Designing a nanobody against an outer-membrane lipoprotein carrier protein

The target is the outer-membrane lipoprotein carrier protein of Alcanivorax borkumensis.

Target sequence: DATDDLLGRLQTLESMKGGFEQVVLDQSGTHMQEALGKFQVARGNRFYWLTETPYEQMAASDGTTVWVYDKDLEQVVVRPLSQDLGQTPALLFGGKPADVAKAFTISERDNRGAEVTYRLTPKGQDPLFDQLDVTFKGGQPASMRLQDALGQQTVIDFIGLTLNDGIDSSLFHFDPPEGTDVIQQQQ

Starting nanobody, numbered sequentially along the chain: DVQLVESGGGLVQAGGSLRLSCAASGFPVSKYDMYWGRQAPGKGREWVSGISALDGSTAYASSVKGRFTISRDNAKNTLYLQMNNLKPEDTALYYCAKINLSLPFFFNFDGFAYWGQGTQVTVSS

A model of the two together, with the target as the first chain:
Amino acid sequence: DATDDLLGRLQTLESMKGGFEQVVLDQSGTHMQEALGKFQVARGNRFYWLTETPYEQMAASDGTTVWVYDKDLEQVVVRPLSQDLGQTPALLFGGKPADVAKAFTISERDNRGAEVTYRLTPKGQDPLFDQLDVTFKGGQPASMRLQDALGQQTVIDFIGLTLNDGIDSSLFHFDPPEGTDVIQQQQ
Amino acid sequence: DVQLVESGGGLVQAGGSLRLSCAASGFPVSKYDMYWGRQAPGKGREWVSGISALDGSTAYASSVKGRFTISRDNAKNTLYLQMNNLKPEDTALYYCAKINLSLPFFFNFDGFAYWGQGTQVTVSS
Repeated sequence: DATDDLLGRLQTLESMKGGFEQVVLDQSGTHMQEALGKFQVARGNRFYWLTETPYEQMAASDGTTVWVYDKDLEQVVVRPLSQDLGQTPALLFGGKPADVAKAFTISERDNRGAEVTYRLTPKGQDPLFDQLDVTFKGGQPASMRLQDALGQQTVIDFIGLTLNDGIDSSLFHFDPPEGTDVIQQQQ
Repeated sequence: DVQLVESGGGLVQAGGSLRLSCAASGFPVSKYDMYWGRQAPGKGREWVSGISALDGSTAYASSVKGRFTISRDNAKNTLYLQMNNLKPEDTALYYCAKINLSLPFFFNFDGFAYWGQGTQVTVSS
């Protein structure tokens, strides 16, 4: 049962941190954009996701508030974490595993012993993306591939992961640098 | 200062057309994925249409496909939604949203977007 298998894997994750490499491809597989960065996620809908190249942008949550920072614009948008974010891949590893099963139809795309890929298809009408593939290698997350509603594919490879250890809780909050325009925005 | 200001809403008879505008300031619309969404009274927000910053590709919710067209004018820094063959079910507050390209797994209509105040569209029978 692919659902039980994936939820079982997610239930073992209290936290995850590391680097990432992201590539965006068009429908033909032509390489359109690369990004590099680092992240950490933890149980309780807490996350820190920093893109360092090509330009610095950050998203963070302490479980109740979300900060989205754009360094080039010197702006941060601050808003409550919406309960309607059930289809947001960013909460896959830091949210409740049962919520994943509510939001997605889950199937097993590939299983070669040490490497397993699950396909998550959003339930509901007119989702923002068509499918999300999550690959585990050696028992830990290795990559994700997202097919979005605009016809693009986004591939993220995780780099240098540390599981269930050594997170810095101060990263789940953002203190804007001087000169940053702070925009409070409601849901 | 990032701002999104929607306009062009109003009262229209079923079968009619409206063109909505979303004037952006503080950032170039060409560099961000931009969406239109709507919210009818007593209902949650609903994604309507999007346009990609990377290649200009467009997508539409099934309820509006074939009737609505999203576009942008980079020189005027403005996003548009042409709405044809309007139905009473299209009655809603319509708003535009800016999505960060560097955070693709964090975007959705409610979570990581910045959106405007909206413009009301009312379609009479």

Every structure and binding outcome described here comes from computation, not from experiment.

The first variant makes two substitutions in the binder's CDR3, S102->Y and F107->Y. Predicted binding is improved. Y102 keeps the serine's backbone hydrogen bonds to target T51 and Q57, and its ring also reaches target Q33, P54 and Y55. F107 only grazes target L128, whereas Y107 lies against target D148 and hydrogen-bonds to T154. Either the broader surface or the new polar contact could explain the gain, and both tyrosines enter the working design.

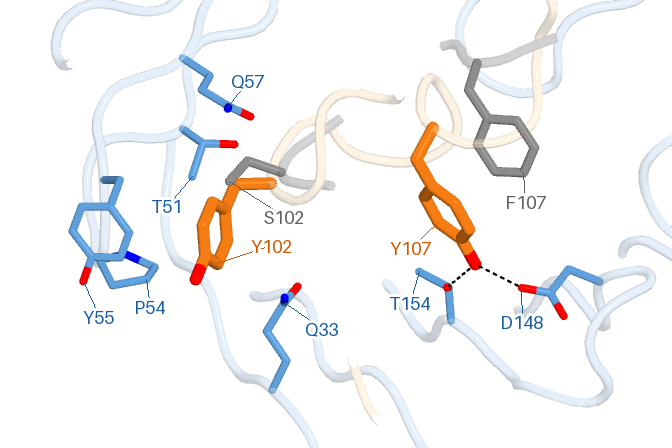
S102->Y and F107->Y near target Q33, P54, Y55, D148 and T154, with old side chains gray, new ones orange and target residues blue. In every panel, a dashed line is a polar contact in that particular model; the text follows the consensus of the predictions, so the two can differ.

Next come S57->L in CDR2 and F109->S in CDR3. The predicted effect is strongly negative. L57 settles against target Q27, but S109 gives up the phenyl ring's contacts with target L85 and T88. Losing this nonpolar cover is a plausible cause, although the pair does not isolate it. Neither substitution is kept.

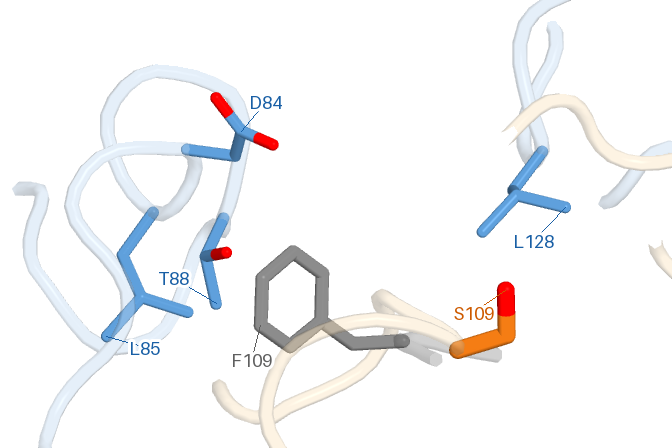
F109->S beside target D84, L85, T88 and L128.

With P28->T in CDR1 and F112->V in CDR3, predicted binding is essentially unchanged. Neither residue at binder position 28 holds a steady contact. F112 nestles among target F47, V66, V68, L85 and T88, while the smaller valine hardly reaches the target. New contacts from binder D33 to target L150 and Q152 may compensate. The working design stays as it is.

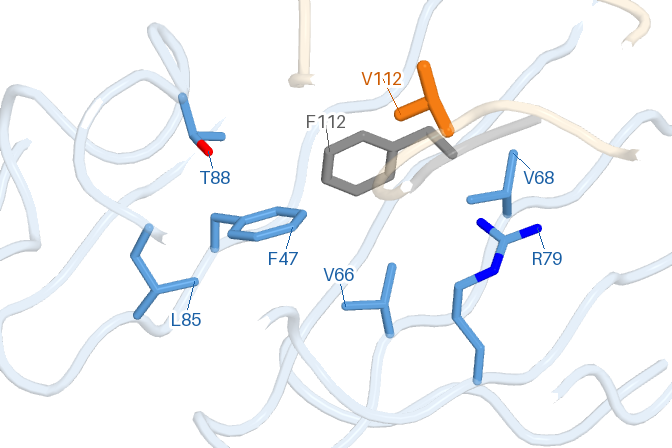
F112->V among target F47, V66, V68, L85 and T88.

G111->D, made alone in CDR3, improves predicted binding. Glycine offers just a backbone hydrogen bond to target R79. Aspartate retains it, rests against target L81 and S82, and hydrogen-bonds to both the backbone and side chain of S82. A carboxylate can accept bonds from an amide and a hydroxyl, which probably suits this spot. D111 joins the working design.

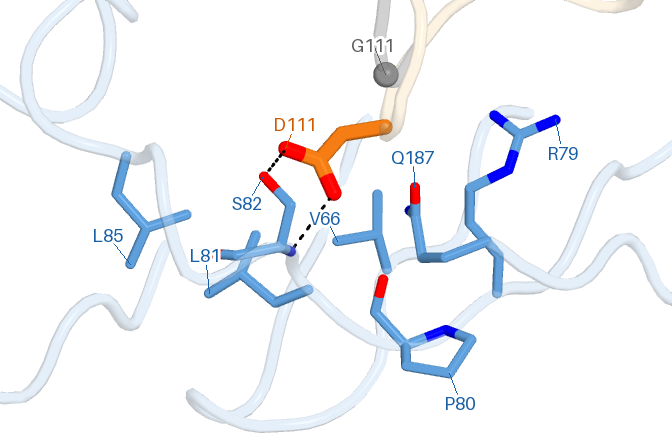
G111->D beside target R79, L81 and S82.

The CDR1 substitution Y32->M leaves predicted binding about the same. Methionine preserves the nonpolar contact with target L73 but loses the tyrosine's hydrogen bond to target D70, suggesting that this bond is dispensable. The working design retains Y32.

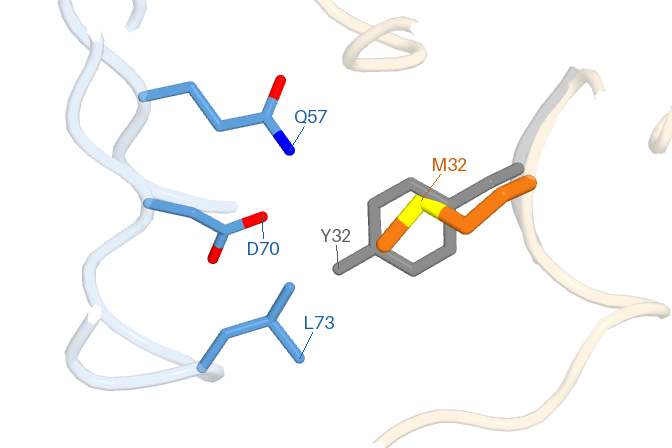
Y32->M near target Q57, D70 and L73.

Combining L103->Y and D111->L in CDR3 has a negative predicted effect. Y103 keeps the leucine's contacts with target Q57 and M58, adds A59 and V68, and bonds to the target backbone at M58 and Y69. L111 meets target V66 and L81 but loses the bonds to S82. Binder V2 and F27 also leave target L73, so losses may outweigh the tyrosine's extra contacts. The variant is set aside.

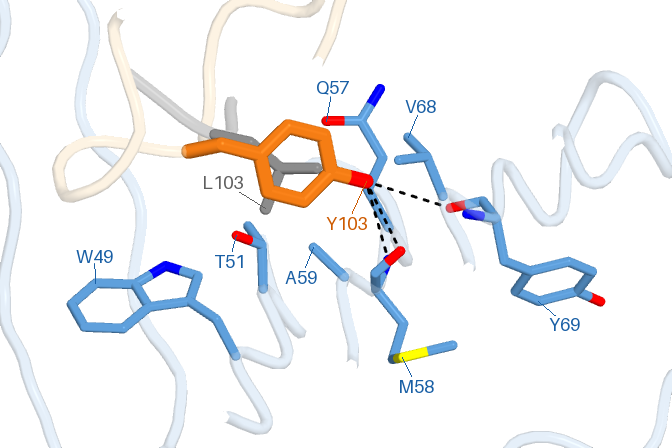
L103->Y among target Q57, M58, A59, V68 and Y69.

For D55->T in CDR2 together with D111->K, the predicted effect is neutral. T55 removes a negative charge close to target D26, along with most of that contact. K111 trades the hydrogen bonds to target S82 for one to the backbone of D84, and stretches along target S82, D84 and L85. Position 111 thus seems able to accommodate either charge, but both aspartates stay.

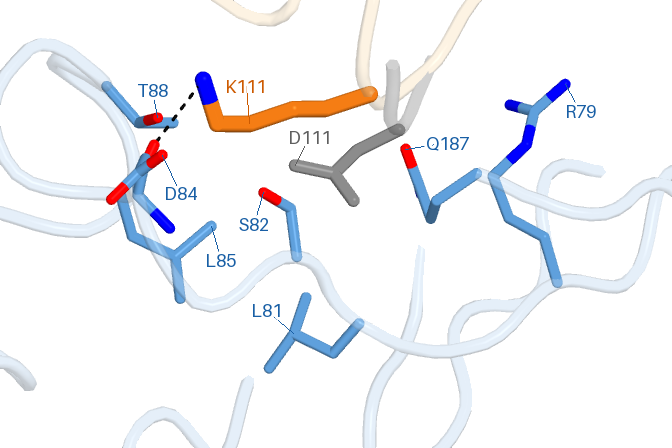
D111->K beside target R79, S82, D84, L85 and Q187.

Another variant pairs Y107->F with D111->A, and predicted binding is reduced. In the working design, Y107 touches target L128 and hydrogen-bonds to D148; phenylalanine loses both interactions. A111 keeps only the backbone bond to target R79. Each substitution removes a hydrogen-bonding group, so either may contribute, and neither is adopted.

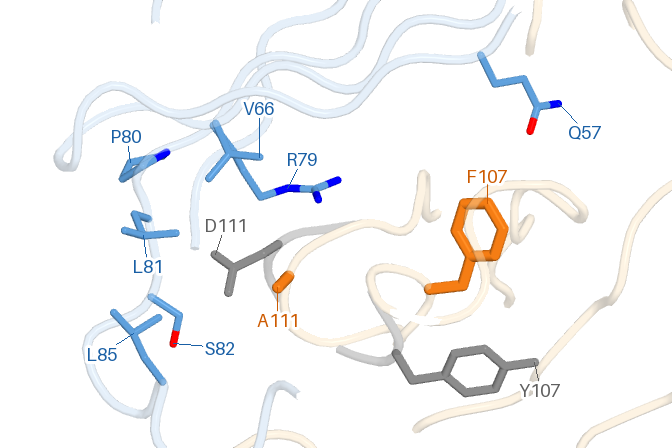
Y107->F and D111->A with target Q57, R79, L81 and S82.

The CDR3 pair Y102->L and N108->F reduces predicted binding. L102 reaches the same target residues as tyrosine and keeps its backbone bonds. F108 spreads over target G86 to P89, L128 and F129, but sacrifices the asparagine's hydrogen bonds to target T88 and the D84 backbone. Bulk may be a poor replacement for those bonds, though L102 could share responsibility. Both are discarded.

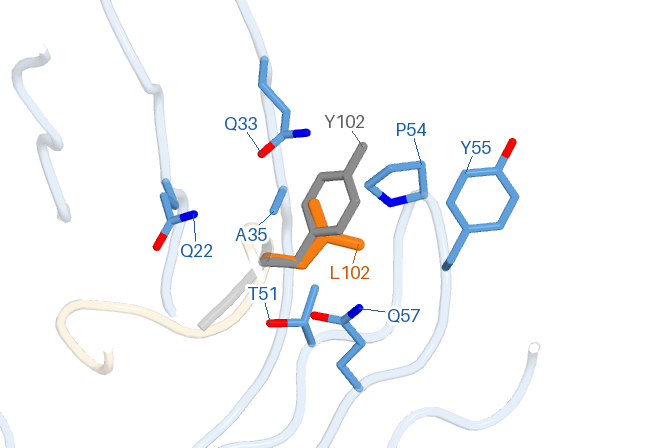
Y102->L among target Q33, T51, P54, Y55 and Q57.

When L103->Q is tested by itself, the predicted effect is negative. Leucine lies against target Q57 and M58, whereas glutamine instead hydrogen-bonds to target W49 and T51. An amide must shed water to enter an interface, and the new bonds may not repay that cost and the lost leucine contacts. L103 stays.

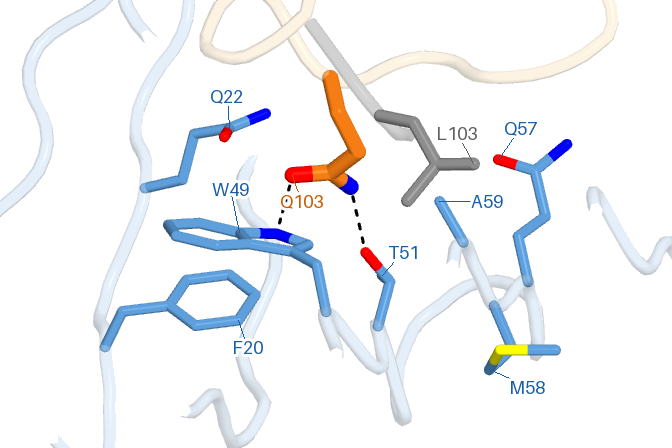
L103->Q near target W49, T51, Q57 and M58.

Predicted binding is reduced with K98->W and D111->Y, both in CDR3. K98 hydrogen-bonds to target Q75, which the bulky tryptophan merely brushes. Y111 fits along target L81, S82, L85 and T88 and bonds to the target backbone, but loses the bond to the S82 side chain. Binder Y102 also loses its backbone bond to target Q57. These polar losses may explain the result, and the pair is dropped.

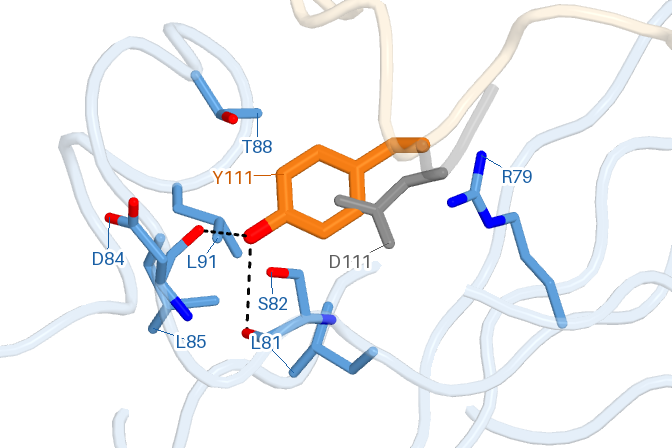
D111->Y beside target L81, S82, D84, L85 and T88.

D33->N in CDR1, combined with the reversion D111->G, leaves predicted binding unchanged. N33 still touches target L150 but no longer places a negative charge near target D148. G111 loses the contacts with target L81 and S82. Since aspartate outperforms glycine at 111 when compared alone, relief of repulsion at 33 may be offsetting that loss. The working design keeps D33 and D111.

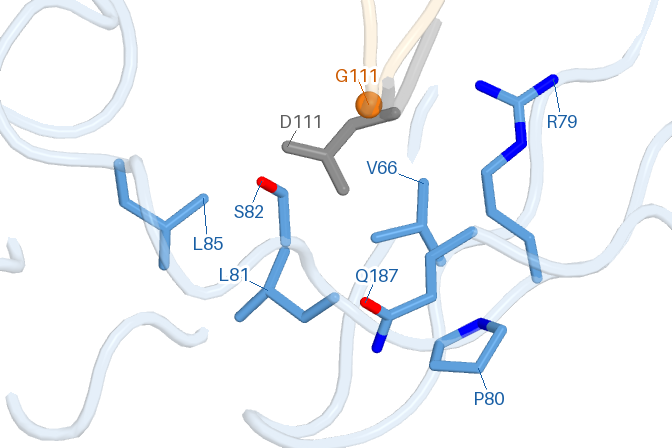
D111->G near target R79, L81 and S82.

The single CDR3 substitution P104->T makes little difference to predicted binding. Proline sits against target Q22 and T154, which threonine only skims. New contacts elsewhere, including a hydrogen bond from binder D55 to target Q152, may balance the looser fit. P104 is retained.

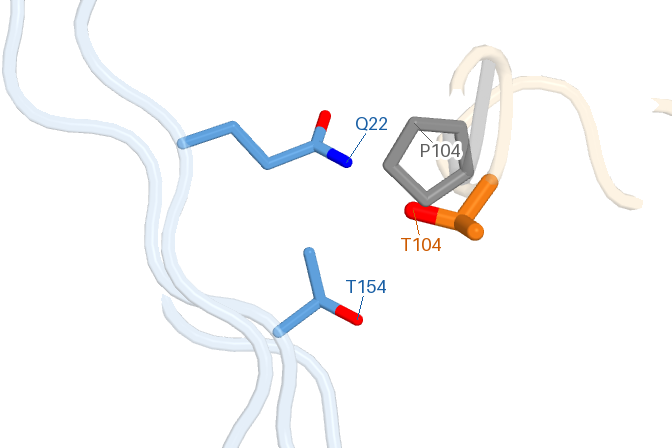
P104->T with target Q22 and T154.

D111->A now accompanies A113->I in CDR3, and the predicted effect is negative. A111 again loses the bonds to target S82. I113 makes only slight contact with target Q185 and lacks the backbone bond from A113 to target R79, perhaps because its branched side chain shifts the loop. Either loss could matter, and the variant is not carried forward.

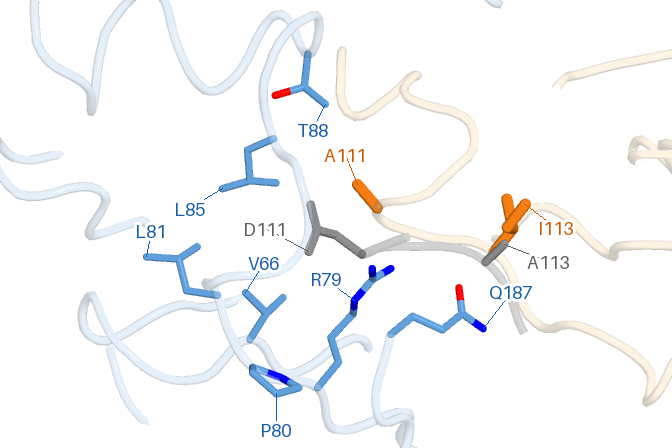
D111->A and A113->I near target V66, R79, L81 and Q187.

With Y35->L in CDR1 and D111->Y, predicted binding holds level. L35 largely loses the tyrosine's contacts with target L128 and L150. Here Y111 keeps both kinds of hydrogen bond to target S82 while also leaning on target V66, L81 and L85. Tyrosine therefore appears tolerable at 111, which casts suspicion on W98 in the earlier pairing. The working design is unaltered.

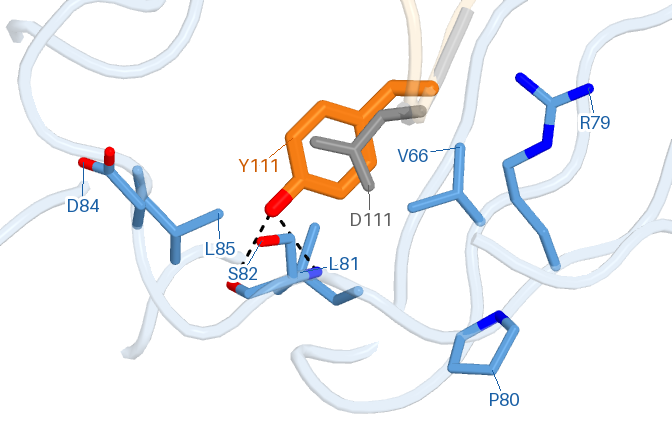
D111->Y among target V66, R79, L81, S82 and L85.

Introducing L103->N and D110->L into CDR3 greatly reduces predicted binding. Like glutamine before it, N103 leaves target Q57 and M58 for W49. L110 keeps the backbone bond to target R79, so its contacts reveal no obvious penalty. Farther away, binder V2, F27 and Y32 lose interactions with target Q75, L73 and D70, respectively. A polar residue at 103 is again suspect, but L110 may contribute, and both are rejected.

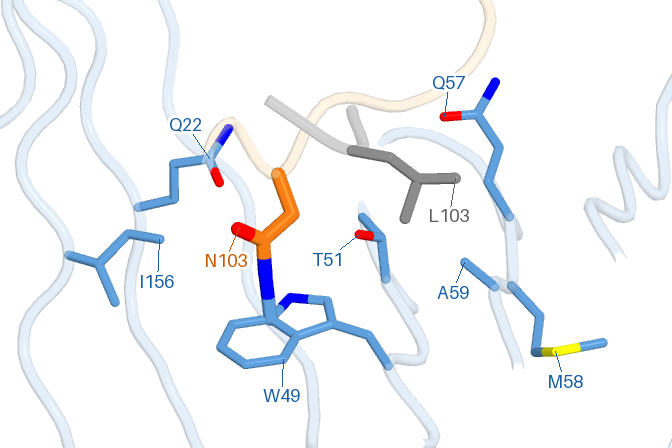
L103->N near target W49, Q57 and M58.

The CDR3 substitutions L101->Q and F106->V have a positive predicted effect. L101 scarcely meets the target, while Q101 forms a backbone hydrogen bond to target Q22. F106 contacts target F47, W49, A59 and A90, yet V106 has no lasting contact at all. Binder N100 gains a bond to target Q57, and binder F112 reaches target A59. The loop may settle more comfortably with less bulk, although the contacts do not fully explain the gain. Both substitutions enter the working design.

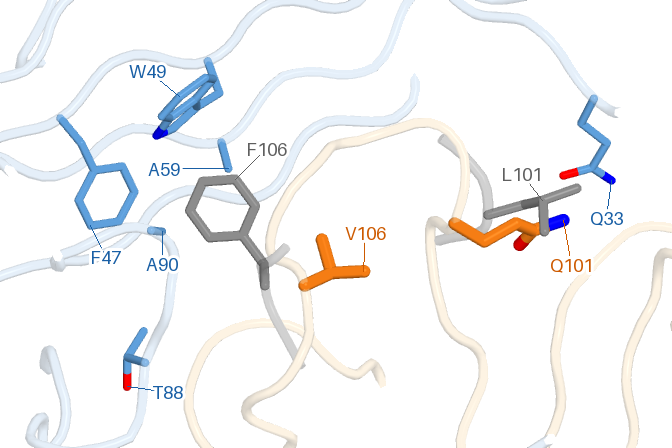
L101->Q and F106->V with target Q33, F47, W49, A59 and A90.

After Y102->G and N108->D, predicted binding is about the same. G102 loses the ring's contacts with target Q33, P54, Y55 and Q57, but its backbone bonds to target Q22 and T51. D108 preserves the hydrogen bond to target T88 and nestles against it. The ring at 102 seems dispensable in this combination, but the working design keeps Y102 and N108.

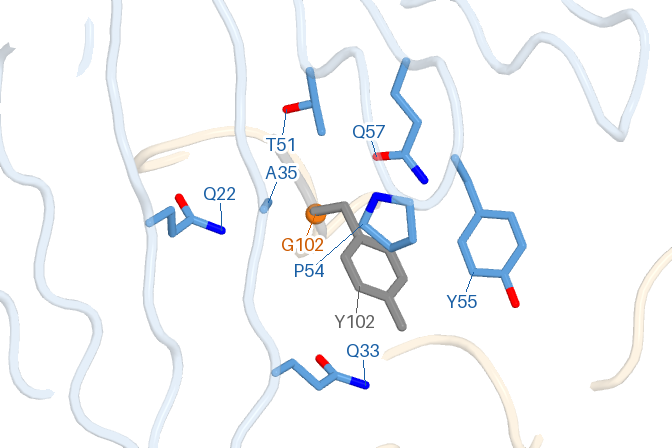
Y102->G among target Q22, Q33, T51, P54, Y55 and Q57.

The best design overall carries L101->Q, S102->Y, F106->V, F107->Y and G111->D. Its predicted binding is greatly improved over the start, and its interface is modelled with confidence.

Final sequence: DVQLVESGGGLVQAGGSLRLSCAASGFPVSKYDMYWGRQAPGKGREWVSGISALDGSTAYASSVKGRFTISRDNAKNTLYLQMNNLKPEDTALYYCAKINQYLPFVYNFDDFAYWGQGTQVTVSS

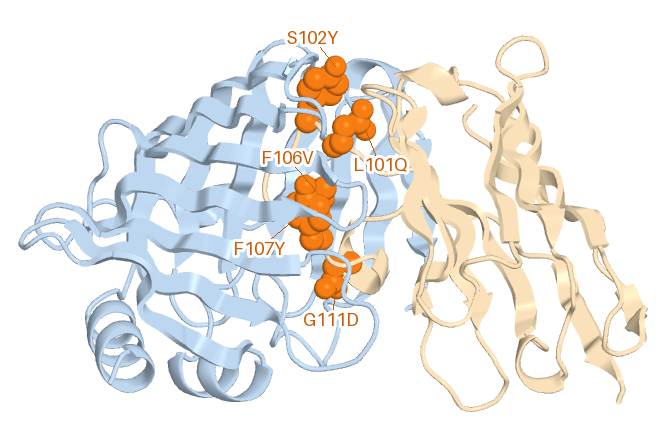
The whole final complex, with the target pale blue, the binder pale orange and side chains that differ from the start as orange spheres.

The predictions favor a binder whose CDR3 combines nonpolar contact with well-placed hydrogen bonds. Leucine is preferred at binder position 103, against target Q57 and M58. Binder F105, never varied, lies among target W49, P89, A90, M144 and I156, and binder F109 appears worth keeping. Paired substitutions support tyrosine at 107, near target D148 and T154, and a small polar side chain at 108 to bond with target T88. Position 111 does well with aspartate bonding to target S82, though lysine and tyrosine can be tolerated. The backbone at binder positions 110, 111 and 113 holds target R79.

The predictions disfavor polar amides at 103 and, on the less certain evidence of pairs, serine at 109, alanine or leucine at 111, and added bulk at 98, 103, 108 or 113. They do not reward size for its own sake: the favored loop combines Q101 with a small valine at 106 while preserving its hydrogen bonds to target R79, S82 and T88.